A phenylalanine on a strand, with a methionine and two prolines nearby, gave this site its hydrophobic character. The target was an arginyl tRNA synthetase N-terminal domain-containing protein from Rhizobium, possibly just one domain of it, and the binder was a nanobody. All structures and binding effects here were computed, not measured.

Target sequence: MSVKSAALAALASAYKLNGLEAAPSVVRSTKPEFGDLQCNDMMPLAKAAGKTARELAASVATAAHHDVFEDVSVAGPGFLNFRLSNETIAQRRQLCWEIPR

Starting nanobody: QVQLAESGGGLVQPGGSLRLSCSASGGIFRDYVMGWYRQAPGKQRELVASIFNGGRVYTNYADSVKGRFTISRDNVEKRVYLEMNNLKPEDTAVYYCNAEGIEGEYWGQGTQVTVSS

Predicted structure:
């Protein structure tokens, strides 16, 4: 499973637990100090969820788990950040690496 | 480091229109939630409108400006606009362009809008 697919699966589960009926999306982080992948969906989804974007992001981050990631965190206006575990980074260096779209 | 510069403010009569523009440089423009805030004398700075177009388009407006103001952005030219119609004296304020990214916020210097008969 690619790192992008792992993030999407974790988000899909977390969206279901939070009552969100949307397809998750992720992009590559442009600022590596915050993580490796970023989800920007919380702002458009927050109004329907009756929460601020940061509140929704916190709830989704708590529920979004996968062994590929060391953590999922919230920053800025409500961006979710996925940081790869050191084990995953080491494994990926032995294989062709695809940049998430 | 993102730098923001506003223009288009001025004096207008009630019922009039203005279009504010904000140019941005530095950073990857598309990564930021762009917004307009305003601050009237003796008041706290408040959100007027915000827009994010990172794949899914999102806009948000203060209730007091819904239906009168329109925010838009041009990701190629790195500009944000606020079209303000049916202006009222209560819209008098300094208007600030804002960019909020994962690392924090950036602000322009502000442009004065005065609505007076």
């Amino acid at each position: 499973m690619s790192v992008k697919s792992a993030a999407l699966a974790a988000l899909a589960s977390a969206y279901k637990l939070n009552g969100l009926e949307a397809a998750p999306s992720v992009v590559r982080s442009t600022k590596p100090e915050f993580g490796d992948l970023q989800c920007n969906d919380m702002m458009p989804l927050a109004k329907a969820a009756g929460k601020t974007a940061r509140e929704l992001a916190a709830s989704v981050a708590t529920a979004a788990h996968h062994d590929v990631f060391e953590d999922v965190s919230v920053a800025g206006p409500g961006f979710l950040n996925f940081r790869l575990s050191n084990e995953t980074i080491a494994q990926r260096r032995q294989l062709c690496w695809e940049i998430p779209r | 480091q993102v730098q923001l510069a506003e223009s288009g403010g001025g004096l207008v009569q009630p019922g009039g229109s203005l279009r504010l523009s904000c140019s941005a440089s530095g950073g990857i423009f598309r990564d930021y939630v762009m917004g307009w805030y305003r601050q009237a004398p003796g008041k706290q700075r408040e959100l007027v409108a915000s827009i994010f177009n990172g794949g899914r388009v999102y806009t948000n407006y203060a209730d007091s400006v819904k239906g009168r103001f329109t925010i838009s952005r041009d990701n190629v030219e790195k500009r944000v606009y606020l079209e303000m119609n049916n202006l009222k004296p209560e819209d008098t304020a300094v208007y600030y362009c804002n960019a909020e990214g994962i690392e924090g916020e950036y602000w322009g210097q502000g442009t004065q809008v005065t609505v007076s008969s």

Numbering runs sequentially along each chain rather than by an antibody scheme. Every mutation was made in the nanobody and judged against the parent sequence, meaning the best design up to that point.

The first trial combined Tyr58Leu and Ile102Leu, and predicted affinity fell sharply. Tyr58 in CDR2 had rested on the target's helical Met43 and Pro44, and Ile102 in CDR3 against its Lys31, Phe34, Ala75 and Phe79. The variant could not be placed reliably, so its contacts were unknown, but both leucines kept hydrophobicity while changing shape, suggesting that fit mattered.

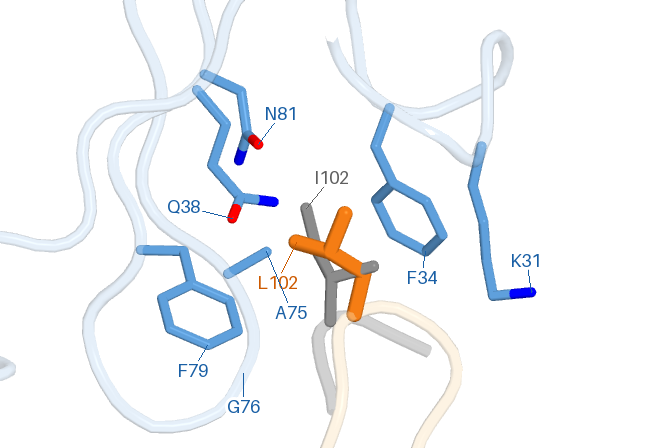
Ile102Leu on the parent's pose near target Phe34 and Phe79, with the old side chain gray, the new one orange and target residues blue. These views use one predicted model apiece and draw its polar contacts as dashes; the text follows the consensus of the predictions, so the two can differ.

With Tyr32Asn and Tyr58Phe, predicted binding was greatly reduced. Tyr32 in CDR1 had only grazed target Lys31, and position 58 lost just a hydroxyl. Those modest changes at the interface did not explain why no dependable pose emerged.

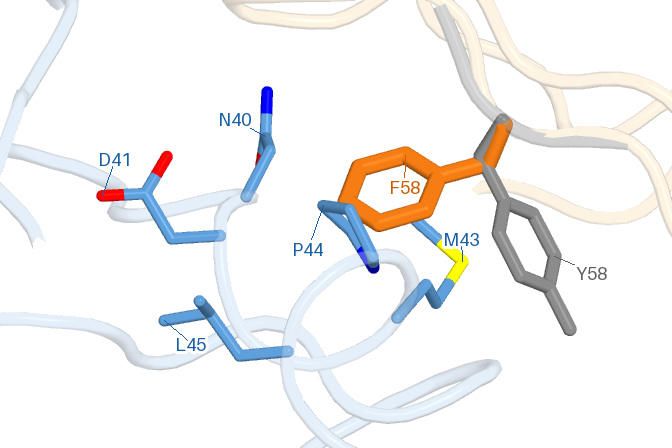
Tyr58Phe overlaid on the parent's pose beside target Met43 and Pro44.

Asp31Ser with Gly101His made the modelled interaction much weaker, leaving its geometry uncertain. Asp31 in CDR1 had hydrogen-bonded to target Thr30, which a shorter serine might not reach. Gly101 in CDR3 had skimmed target Gly76, Pro77 and Phe79, where a ring may have lacked room.

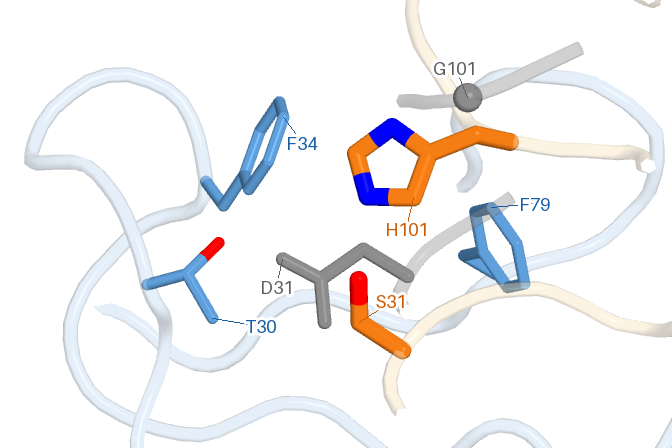
Gly101His and Asp31Ser with target Thr30, Phe34 and Phe79.

Next came Asp31Glu and Tyr58His, and predicted affinity dropped steeply, with no trustworthy complex. Glutamate kept the charge but lengthened the side chain that had bonded to target Thr30. Histidine offered target Met43 and Pro44 a smaller, more polar ring.

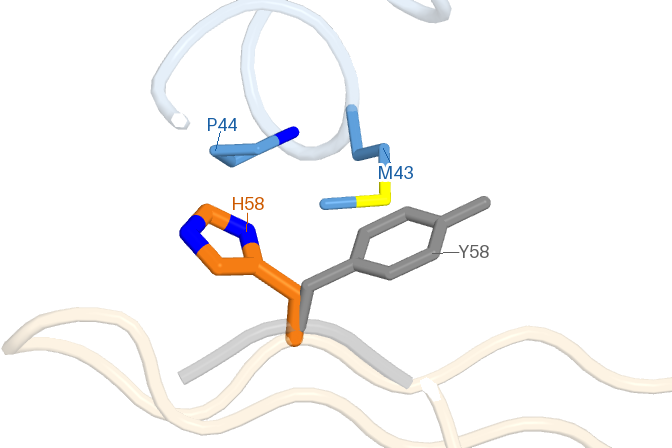
Tyr58His superposed on the parent's pose near target Met43 and Pro44.

Phe52Tyr, Ile102Val and Glu103Val together left predicted binding far poorer and the pose unresolved. Phe52 in CDR2 had nestled against target Asn40, Met43 and Phe79, where a hydroxyl might be hard to accommodate. The valines shortened two CDR3 side chains that had lain against target Lys31 and Phe34.

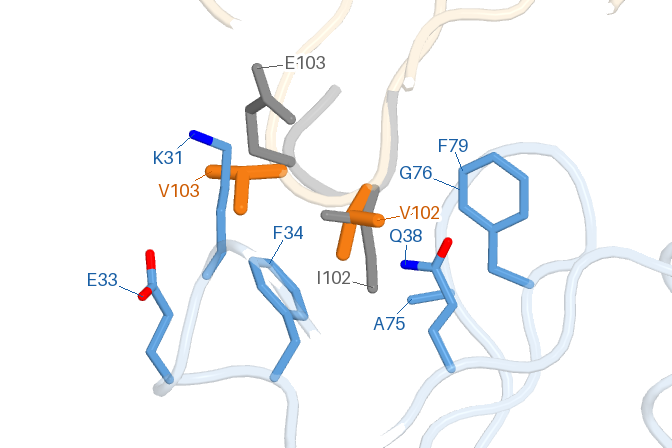
Ile102Val and Glu103Val on the parent's pose near target Lys31, Phe34 and Phe79.

The trial of Glu100Asp and Glu103Met gave a much weaker modelled interaction and no clear docking position. Aspartate had less reach than the CDR3 glutamate that touched target Pro77, while methionine removed a negative charge beside target Lys31.

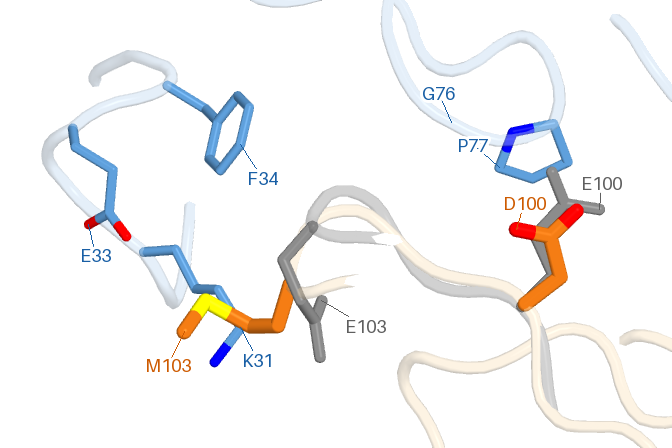
Glu100Asp and Glu103Met mapped onto the parent's pose near target Lys31, Phe34 and Pro77.

When Glu100Trp was paired with Gly101Glu, predicted affinity fell a long way. The pair put a large ring and a charged side chain where the parent met target Pro77 and Phe79. Without a credible pose, neither could be singled out.

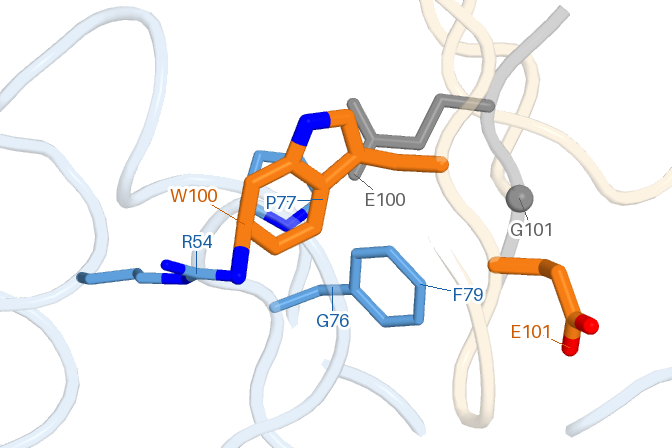
Glu100Trp and Gly101Glu with target Arg54, Gly76, Pro77 and Phe79.

For Asp31Phe plus Glu100Tyr, predicted binding was severely reduced, and the nanobody found no settled position. Phenylalanine's side chain could not replace the hydrogen bond to target Thr30, and whether tyrosine suited target Pro77 remained open.

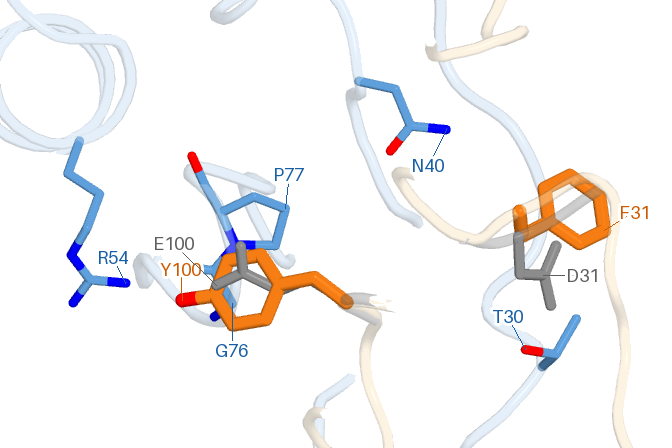
Glu100Tyr and Asp31Phe laid onto the parent's pose near target Thr30 and Pro77.

Asp31His with Tyr58Phe weakened the modelled interaction considerably, again without a reliable structure. Histidine can hydrogen-bond, but perhaps not to target Thr30 with aspartate's geometry. Phenylalanine kept a ring for target Met43 and Pro44, and its own effect was not isolated.

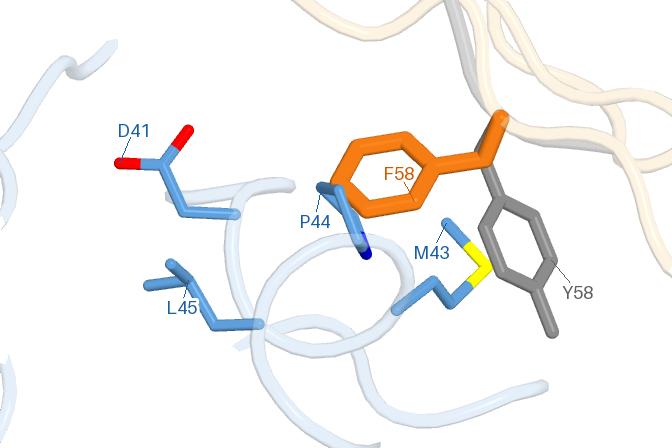
Tyr58Phe set on the parent's pose near target Asp41, Met43 and Pro44.

Three CDR2 mutations followed, Phe52Leu, Arg56Lys and Tyr58Pro, and predicted affinity fell heavily. They removed both aromatic rings from target Met43 and the arginine from target Pro44, and proline may also have strained the backbone. No convincing pose resulted, so the starting nanobody remained the parent.

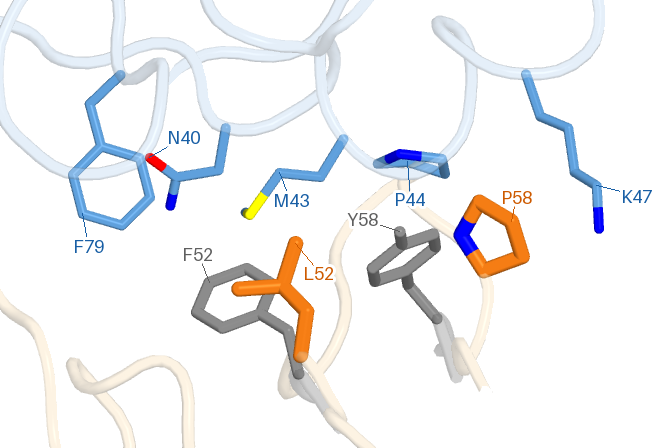
Phe52Leu and Tyr58Pro overlaid on the parent's pose near target Met43, Pro44 and Phe79.

With Val33Leu and Val57Met, predicted affinity rose sharply. Leu33 in CDR1 touched target Met43 and Pro77 as valine had, perhaps filling the space better, while Met57 in CDR2 brushed target Pro44, where valine had made no lasting contact. Elsewhere, the backbones of the nanobody's Arg56 and Thr59 gained hydrogen bonds to target Asp41 and Lys47, respectively. Framework Lys66 no longer sat near the like-charged Lys47, though Ile102 lost contact with target Phe79. The gain may have reflected better seating overall, and both mutations entered the parent sequence.

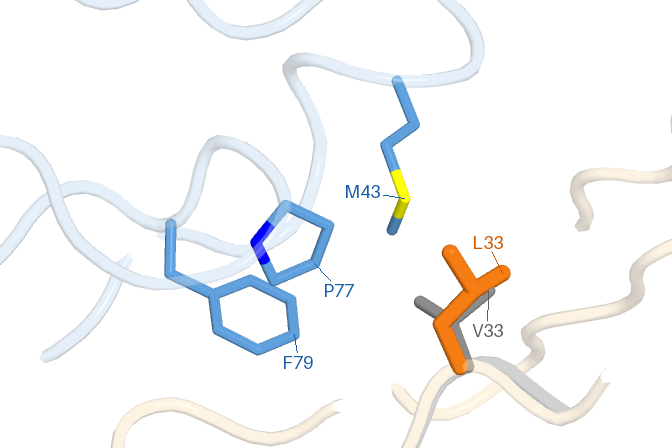
Val33Leu with target Met43, Pro77 and Phe79.

On that parent, Gly54Asn and Gly101Ser greatly reduced predicted binding and left the pose in doubt. The backbone of Gly54 in CDR2 had hydrogen-bonded to target Asn40, and Gly101 had lain close to target Phe79. Either position may have needed glycine's small size or conformational freedom.

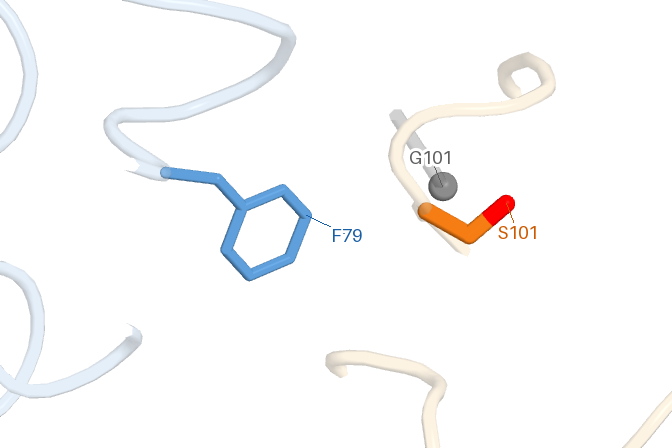
Gly101Ser beside target Phe79.

Glu100Trp and Ile102Gln made the modelled interaction stronger, and both were carried forward. Trp100 kept the contacts with target Gly76 and Pro77 and extended to Arg54, surfaces that suit a broad ring. Gln102 gave up isoleucine's contacts with target Lys31 and Ala75, but lay against Phe34 and Phe79 and hydrogen-bonded to the strand residues Gln38 and Asn81. The nanobody's Arg56 traded its backbone bond to Asp41 for a salt bridge, Asp31 replaced Ile28 in packing against Thr30, and Glu103 stopped packing against Lys31. Tryptophan's earlier setback may therefore have come from Gly101Glu or from the different parent.

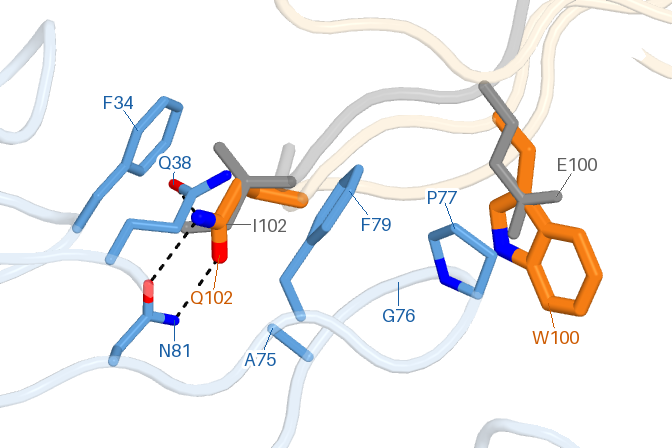
Ile102Gln and Glu100Trp with target Phe34, Gln38, Pro77, Phe79 and Asn81.

After Leu33Trp, Arg56Lys and Trp100Phe, predicted affinity was far lower, with no dependable placement. Tryptophan may have crowded target Met43 and Pro77, while phenylalanine offered less surface toward target Arg54. Lysine kept its charge, but might not have matched arginine in reaching both target Asp41 and the Ala23 backbone.

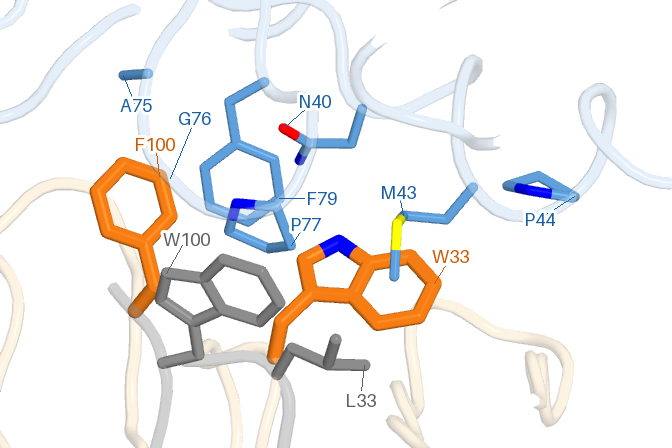
Trp100Phe and Leu33Trp with target Met43, Pro77 and Phe79.

Combining Gly55Asp, Tyr58Leu and Gln102Trp reduced predicted binding drastically, and the complex was poorly defined. Gly55 in CDR2 had lightly touched target Asn40, so aspartate possibly brought negative charge too near Asp41. Leucine removed the ring over target Met43, and tryptophan lacked the amide that had bonded to Gln38 and Asn81.

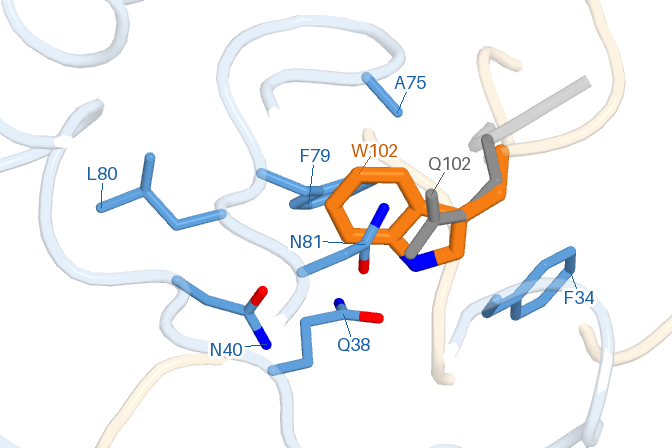
Gln102Trp superposed on the parent's pose near target Phe34, Gln38, Phe79 and Asn81.

With Arg30Ser, Asn53Ile and Gly55Val, predicted binding improved. Ser30 in CDR1 lost arginine's faint contact with target Thr30, and position 53 in CDR2 made no persistent contact before or after. Val55 leaned on target Ser25 and formed a backbone hydrogen bond to Asn40, while Gln102 gained contact with target Ala75. Valine was the most plausible contributor, though it was never tested alone, and all three mutations were kept.

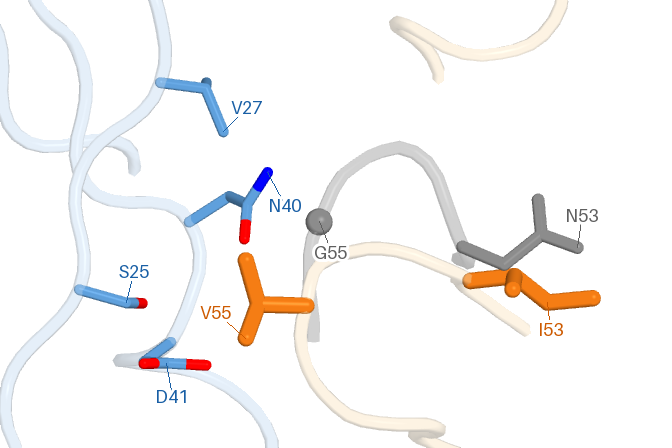
Gly55Val and Asn53Ile with target Ser25, Val27, Asn40 and Asp41.

That design was the best overall, with a confidently modelled interface and far higher predicted affinity than the start. It carried Arg30Ser, Val33Leu, Asn53Ile, Gly55Val, Val57Met, Glu100Trp and Ile102Gln.

Final nanobody: QVQLAESGGGLVQPGGSLRLSCSASGGIFSDYLMGWYRQAPGKQRELVASIFIGVRMYTNYADSVKGRFTISRDNVEKRVYLEMNNLKPEDTAVYYCNAWGQEGEYWGQGTQVTVSS

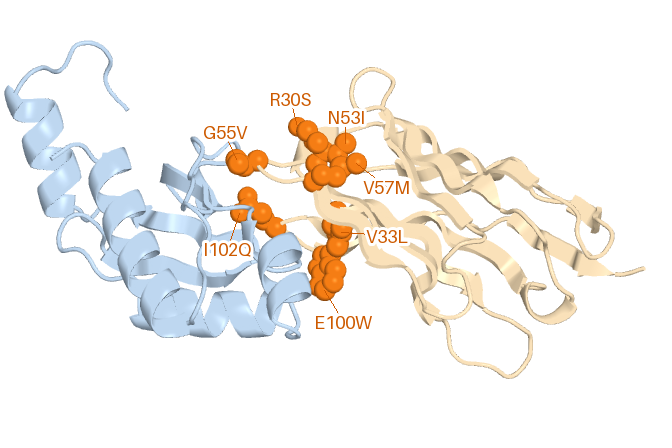
The final complex, with the target pale blue, the nanobody pale orange and side chains that differ from the start as orange spheres.

For this target, the predictions favored covering its Met43, Pro44, Pro77 and Phe79 with a medium aliphatic side chain at nanobody position 33, aromatic rings at 52 and 58, and tryptophan at 100. They favored glutamine at 102 for target Gln38 and Asn81, arginine at 56 for Asp41, a small hydrophobic residue at 55 near Ser25, and acids at 31 and 103 for Thr30 and Lys31. They argued against replacing Asp31, Phe52, Gly54, Arg56, Tyr58, Gly101 or Glu103, and against tryptophan at 33 or 102 or aspartate at 55, although each of those cautions rested on mutations made in combination.